Student: The target is a PqqD family protein from an Omnitrophica bacterium: MNLANRRFCKNPDHISRVVDNQAIIVLTKATLSTTEKFFVLNDTGSRVWDLLDGRGGIGHIVRTICKEFDIAEKKAEEDTLEFFEELLKNELISVSDN

The starting nanobody, numbered sequentially, is: QVQLVESGGGLVQAGGTLKLSCAASGSISDFDYEAWYRQAPGKQRELVASITDKGQTYYADSVKGRFTISKDNAENTLYLRMNSLKPEDTAVYYCKAIQDGHRYSSLYWGQGTQVTVSS

The two are predicted to dock like this:
Amino acid sequence: MNLANRRFCKNPDHISRVVDNQAIIVLTKATLSTTEKFFVLNDTGSRVWDLLDGRGGIGHIVRTICKEFDIAEKKAEEDTLEFFEELLKNELISVSDN
Amino acid sequence: QVQLVESGGGLVQAGGTLKLSCAASGSISDFDYEAWYRQAPGKQRELVASITDKGQTYYADSVKGRFTISKDNAENTLYLRMNSLKPEDTAVYYCKAIQDGHRYSSLYWGQGTQVTVSS
Repeated sequence: MNLANRRFCKNPDHISRVVDNQAIIVLTKATLSTTEKFFVLNDTGSRVWDLLDGRGGIGHIVRTICKEFDIAEKKAEEDTLEFFEELLKNELISVSDN
Repeated sequence: QVQLVESGGGLVQAGGTLKLSCAASGSISDFDYEAWYRQAPGKQRELVASITDKGQTYYADSVKGRFTISKDNAENTLYLRMNSLKPEDTAVYYCKAIQDGHRYSSLYWGQGTQVTVSS
């Protein structure tokens, strides 16, 4: 199991923008209900989202987060993996092993 | 999957009373913040009242003393009791809920319910 060697990209079917230094992701693709859902990312989540450009794997993202936010590497790795699982579950990212 | 469904809107004469409901399905014990917003034709959506998971409330100046926000955790429902209604209260009223997480917050909006106050 080596998710660190996989590459990920944002699903082009979703809309995101940055407002007040926070990324906002709109889940309008699943408008089967009358309720609109938005993810409002905090500082670290927004940075992870920005780094999802299809170029690097989880390892690159973790190292960047460690440097920029002064977070212990083990904590950054755990948080990033959990966040990736949520993004995959909601179809906001996909594997891009092109 | 969280759904918010507003109800209780309608046509009412000035000076009247309405009680709006926002029923949530899913796990609403996780909401950290709930609010009512309204949008009149040609205007931006504005905050009317809010309540936190600790029970602290906020009211816009235009509705203080007339409106009361409350929640019923047993029924998973947010309420807005609107007294002494005025024509300028005419708007679509929206329910908003926020669940905070470690890396993101989930923000939900209902579809809205129309309130029309006639003179």

Tutor: The structures are computed, so every effect on binding is a prediction rather than a measurement.

Student: What does H102Y do? In the binder's CDR3, H102 makes a backbone hydrogen bond to target N42.

Tutor: The modelled interface is essentially unchanged, so the starting design remains the incumbent. Tyrosine keeps that bond and rests against target D79, but binder R103 loses its salt bridge to D79. Gain and loss may cancel.

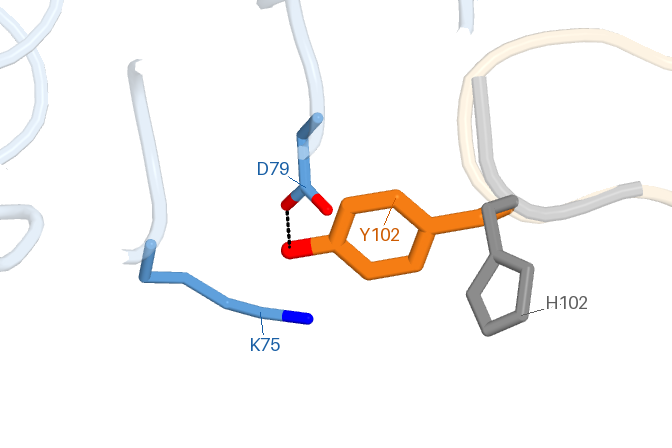
H102Y near target K75 and D79, with the old side chain gray, the new one orange and target residues blue. Here and below, any dashes link polar atoms that lie close in one sampled model; the text follows the consensus of the predictions, so the two can differ.

Student: How about Y108F? That CDR3 tyrosine lies against target T35 and K37.

Tutor: The modelled interface holds steady, and the incumbent stays. Phenylalanine touches the same two residues, suggesting that the hydroxyl contributes little.

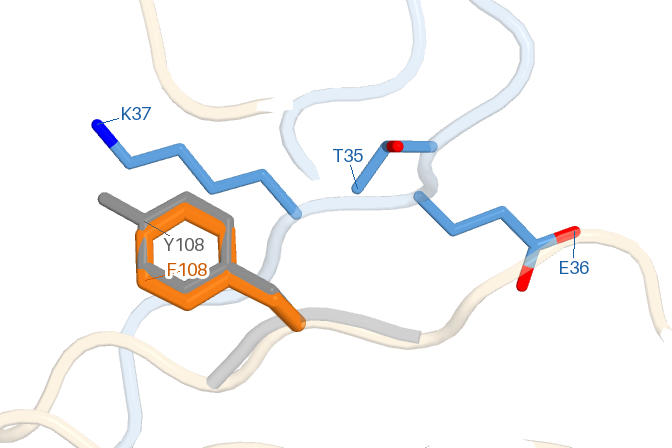
Y108F beside target T35, E36 and K37.

Student: And S105V? This CDR3 serine pairs backbone to backbone with V40, on a target strand.

Tutor: The modelled interface deteriorates sharply, and no reliable pose emerges. Valine can form the same backbone bond in principle, so its branched side chain or missing hydroxyl may be responsible.

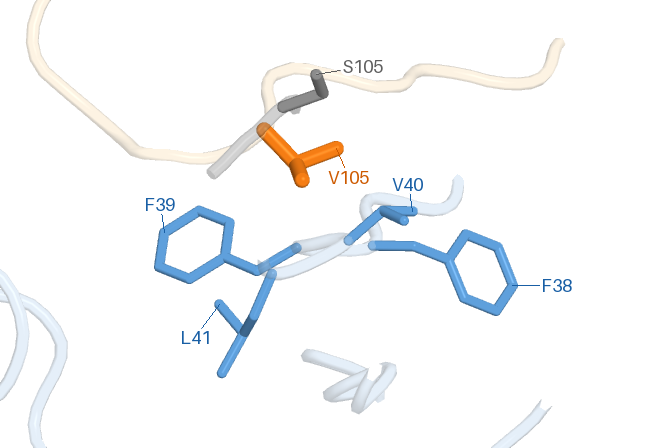
S105V laid onto the earlier pose, near target F38, F39, V40 and L41.

Student: What if Y108K replaces the ring touching target T35 and K37?

Tutor: It brings a large deterioration in the modelled interface, with the binder's placement uncertain. A flexible lysine lacks the ring's flat surface and may repel target K37.

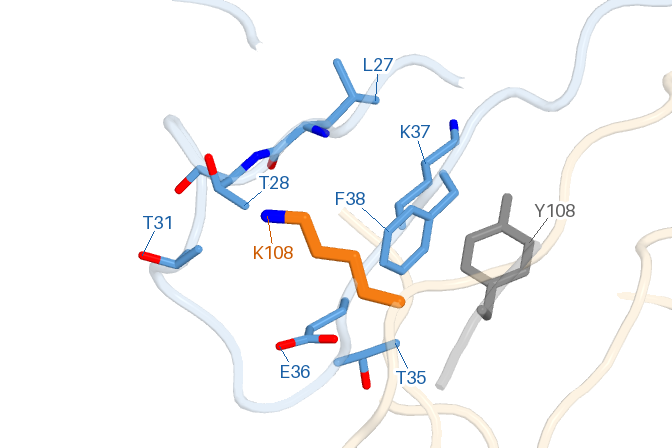
Y108K superimposed on the earlier pose, with target residues including T35 and K37.

Student: Does Y108S, a small neutral replacement for that same ring, behave differently?

Tutor: Here too the modelled interface deteriorates greatly, leaving no trustworthy pose. Serine keeps a hydroxyl but probably cannot cover target T35 and K37.

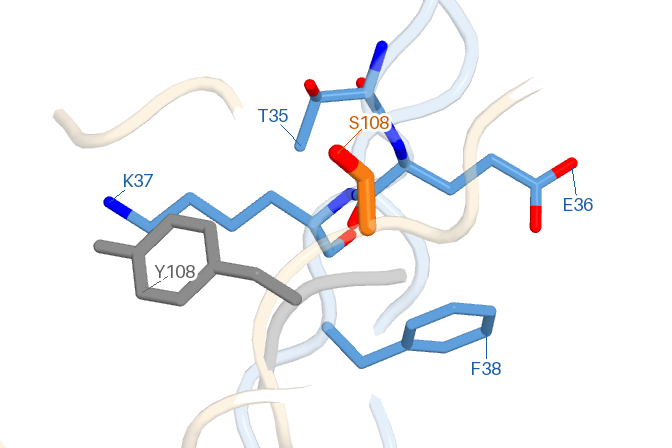
Y108S placed on the earlier pose, beside target T35, E36, K37 and F38.

Student: Y108H offers target T35 and K37 another ring in place of tyrosine. What happens?

Tutor: The modelled interface deteriorates severely, without a dependable binding arrangement. Histidine is smaller and more polar than phenylalanine, so aromaticity alone seems insufficient.

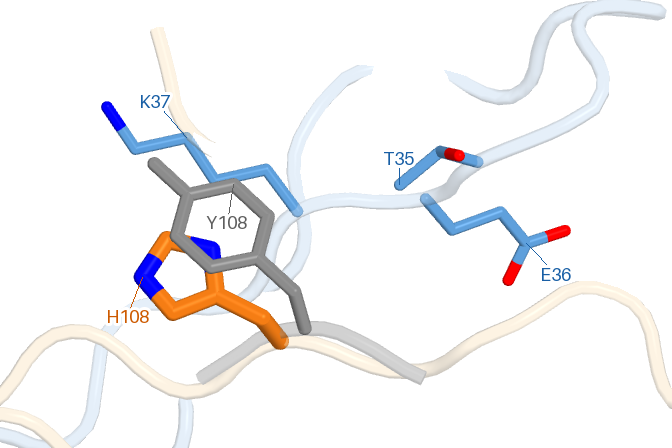
Y108H near target T35, E36 and K37.

Student: What about Y104P? This CDR3 tyrosine nestles against target F39, L41, F83 and E86.

Tutor: The modelled interface deteriorates steeply, and the binder finds no convincing position. Proline removes a ring that spans the target's strand and helix, and it constrains the backbone. Either change could explain the loss.

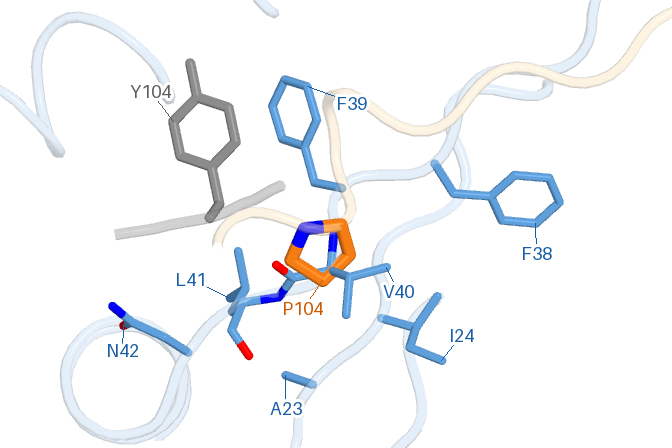
Y104P laid onto the earlier pose, with target residues including F39, V40 and L41.

Student: And R103A? This CDR3 arginine bonds backbone to backbone with target N42, contacts D79 and F83, and forms the D79 salt bridge.

Tutor: The deterioration in the modelled interface is large, and no pose is credible. Alanine removes both charge and bulk, so this design cannot tell us which matters.

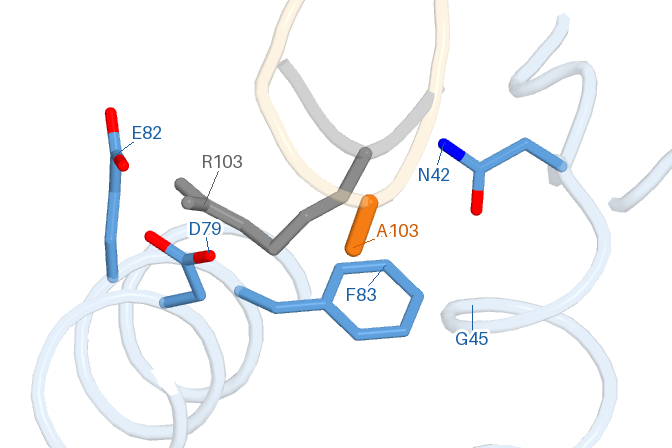
R103A among target N42, G45, D79, E82 and F83.

Student: What does S105W do where serine's backbone meets target V40?

Tutor: The modelled interface deteriorates heavily, and the complex has no well-defined arrangement. The big indole may be hard to accommodate where two backbones must lie close together.

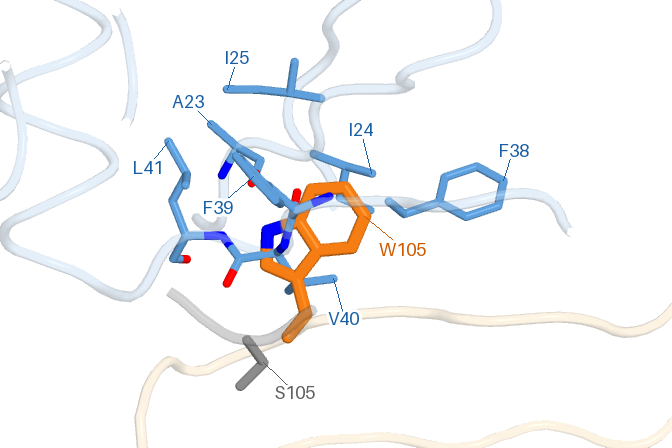
S105W overlaid on the earlier pose, with target residues including I25, F38 and V40.

Student: How does S105L fare at that same backbone pairing with target V40?

Tutor: Again the modelled interface deteriorates sharply, with no reliable pose. Leucine branches farther from the backbone than valine, so valine's particular shape is unlikely to be the whole explanation.

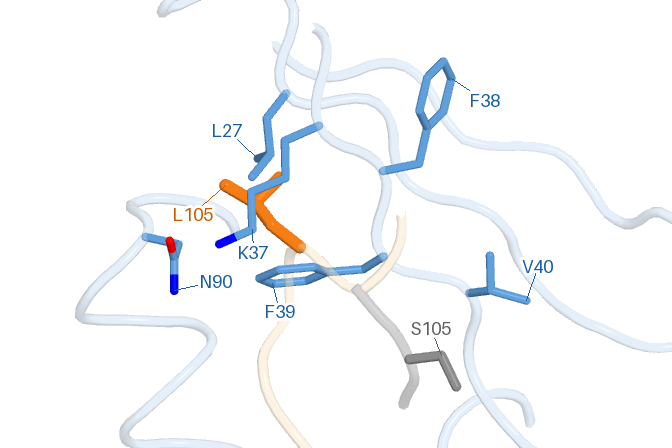
S105L set onto the earlier pose, with target residues including F38, F39 and V40.

Student: Y108D swaps the ring against target T35 and K37 for a negative charge. What follows?

Tutor: The modelled interface deteriorates, plainly but less drastically than with lysine, and the pose is uncertain. Any attraction to K37 apparently cannot replace the ring's packing.

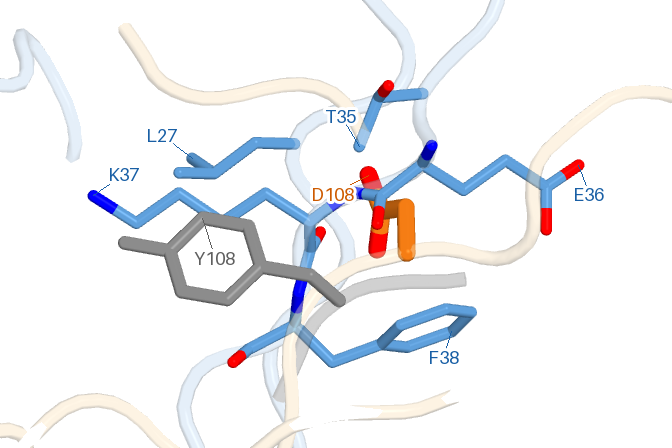
Y108D laid onto the earlier pose, with target residues including T35 and K37.

Student: What about S105F, replacing the serine paired with target V40?

Tutor: A clear deterioration of the modelled interface follows, though a smaller one than with valine. With no dependable pose, there are no contacts to explain the difference, but severity evidently does not simply follow size.

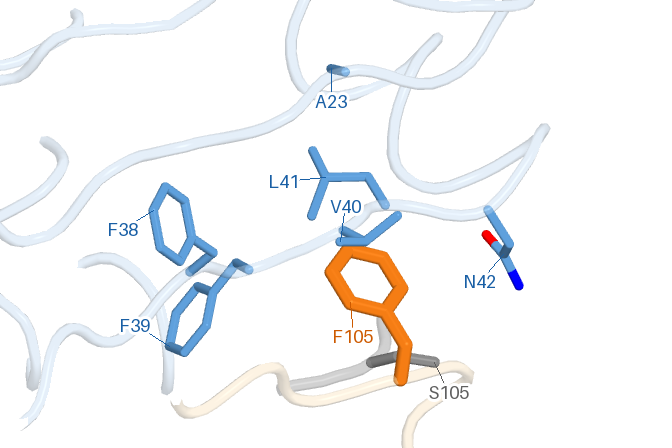
S105F superimposed on the earlier pose, with target residues including F38, V40 and L41.

Student: And L107I? This CDR3 leucine shares a backbone hydrogen bond with target F38 and leans on F38 and V40.

Tutor: The modelled interface stays about level, so leucine remains. Isoleucine keeps the bond and the V40 contact but stops packing against F38, which suggests some freedom in side-chain shape.

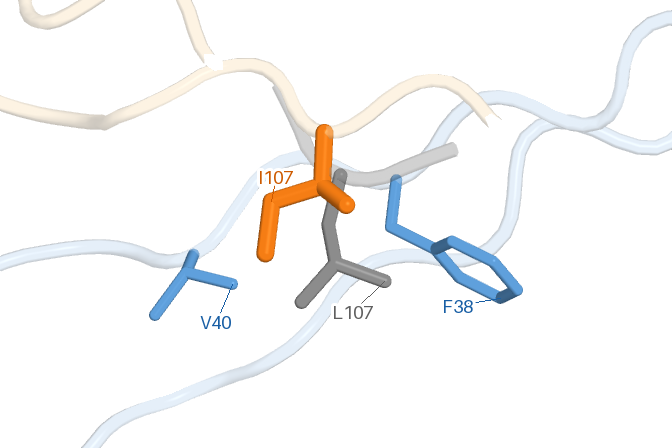
L107I beside target F38 and V40.

Student: S105M puts a flexible chain where serine pairs with target V40. How does that go?

Tutor: The modelled interface clearly deteriorates, and the binder's placement is unresolved. All these replacements are larger and less polar than serine, so its small size, its hydroxyl or both may matter.

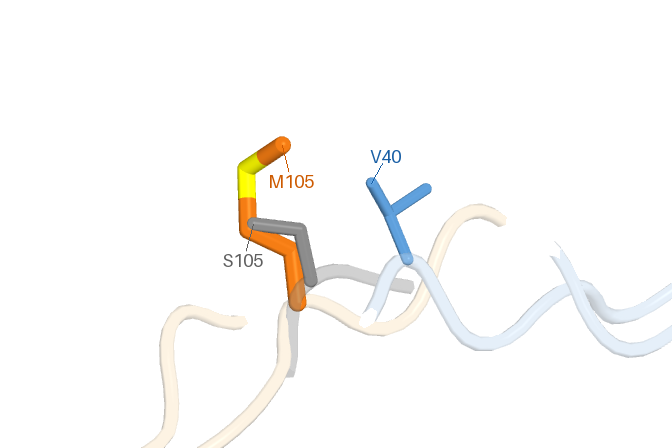
S105M next to target V40.

Student: What does S106I do? This CDR3 serine only grazes target K37, F38 and F39.

Tutor: The modelled interface improves greatly, and this design becomes the incumbent. Isoleucine packs against target K37 and F39, while binder Y104 gains a hydrogen bond to target N90. The nonpolar side chain probably fills unused space between the lysine's carbon chain and the aromatic ring.

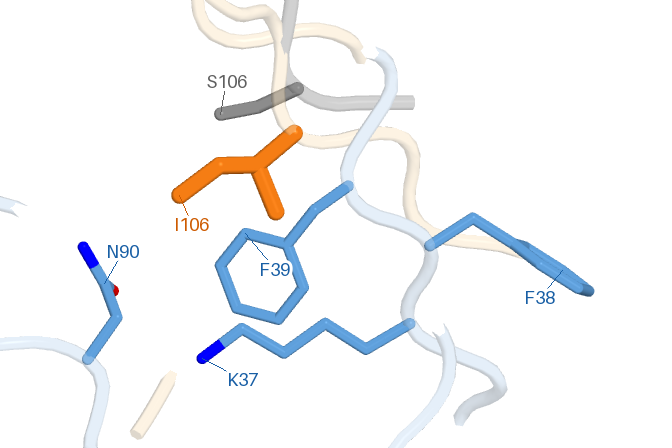
S106I among target K37, F38, F39 and N90.

Student: With I106 in place, what about L107F? The leucine now has its backbone bond to target F38 and packs only against V40.

Tutor: There is no appreciable change in the modelled interface, so the incumbent stands. Phenylalanine keeps both contacts and adds packing against F38, but binder Y104 loses contact with target F83, possibly offsetting the gain.

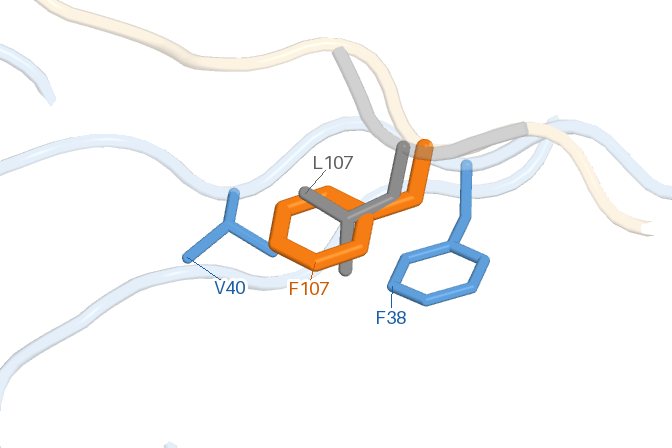
L107F beside target F38 and V40.

Student: How does Y108H behave in this incumbent, whose tyrosine still touches target T35 and K37?

Tutor: The modelled interface deteriorates by a wide margin. This time there is a pose, in which histidine touches K37 but loses T35. That fits a need for a larger, less polar ring.

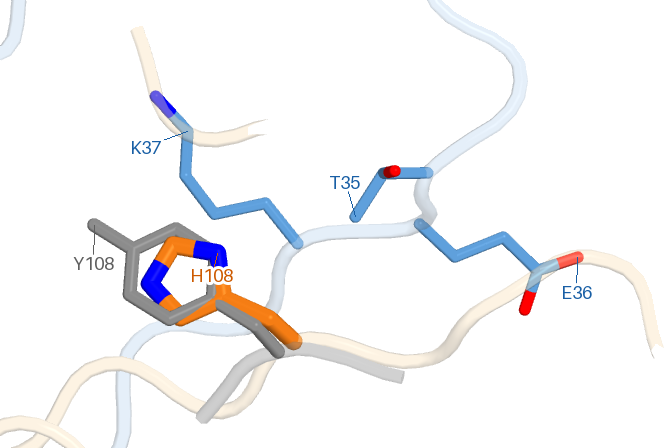
Y108H with target T35, E36 and K37.

Student: And I106T, changing the isoleucine that rests on target K37 and F39?

Tutor: The modelled interface deteriorates distinctly, so isoleucine stays. Threonine touches the same residues, so the contacts alone do not explain it. Its smaller, more polar side chain probably covers that patch less well.

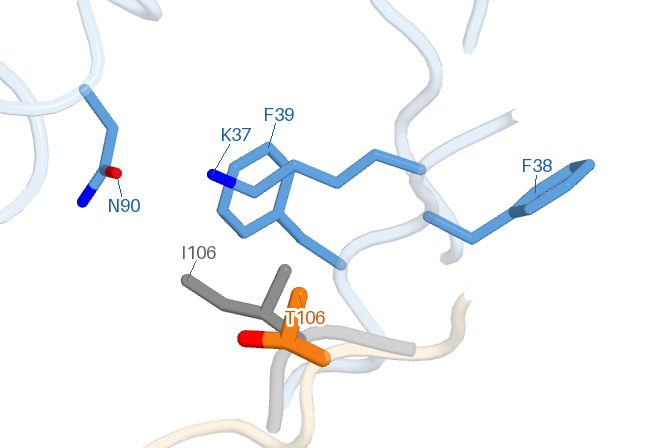
I106T near target K37, F38, F39 and N90.

Student: What about R103L? The arginine still has its backbone bond to target N42, its packing against D79 and F83, and its salt bridge.

Tutor: The modelled interface clearly improves, making this the new incumbent. Leucine gives up the salt bridge, keeps the other contacts and adds target T44 and G45. Binder H102 now touches target D79 and hydrogen-bonds to E82, while binder Y104 loses target L41 and N90. Taken with the alanine result, this suggests that well-fitting nonpolar bulk matters more here than charge.

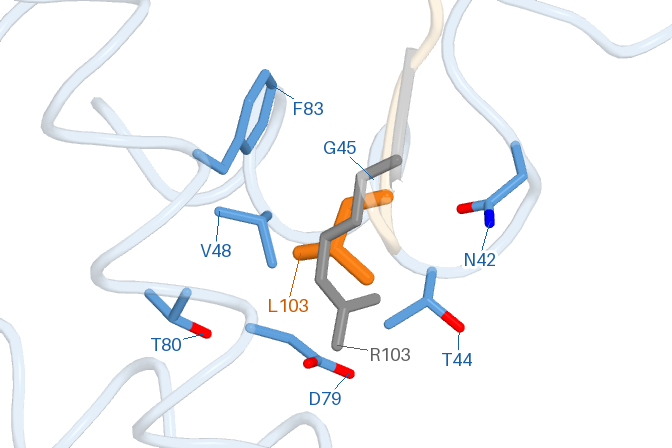
R103L among target residues including T44, G45, D79 and F83.

Student: Which design is best overall?

Tutor: R103L/S106I, whose modelled interface improves greatly on the start, although confidence in that interface is only moderate. Its sequence is: QVQLVESGGGLVQAGGTLKLSCAASGSISDFDYEAWYRQAPGKQRELVASITDKGQTYYADSVKGRFTISKDNAENTLYLRMNSLKPEDTAVYYCKAIQDGHLYSILYWGQGTQVTVSS

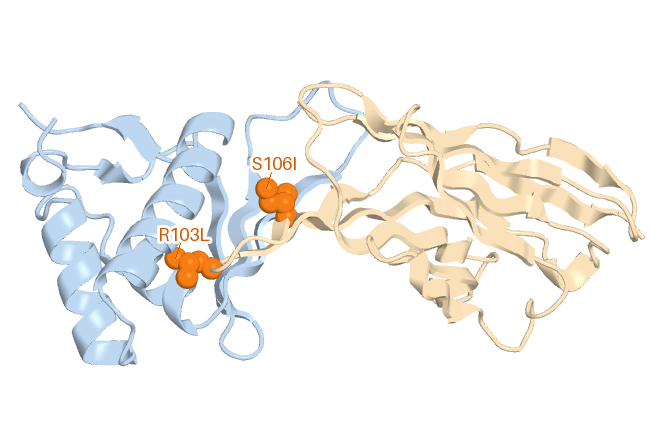
The final complex, with the target pale blue, the binder pale orange and the mutated side chains as orange spheres.

Student: So what does this target want from a binder?

Tutor: The predictions favor a binder that runs along the target's strand, with the backbones of binder residues 103, 105, 107 and 109 bonding to target N42, V40, F38 and E36. Framework L4 and Q111 add contacts with target T35 and T34, though no mutation tests them.

For side chains, they favor leucine at binder 103 against the target's helices, tyrosine at 104 across target F39 and F83, serine at 105, and isoleucine at 106 over target K37 and F39. Binder 108 does best with tyrosine or phenylalanine against target T35 and K37. There is more latitude at 107, which accepts leucine, isoleucine or phenylalanine, and at 102, which accepts histidine or tyrosine in the starting design.

They argue against alanine at 103, proline at 104, larger nonpolar residues at 105, serine or threonine at 106, and small or charged residues or histidine at 108.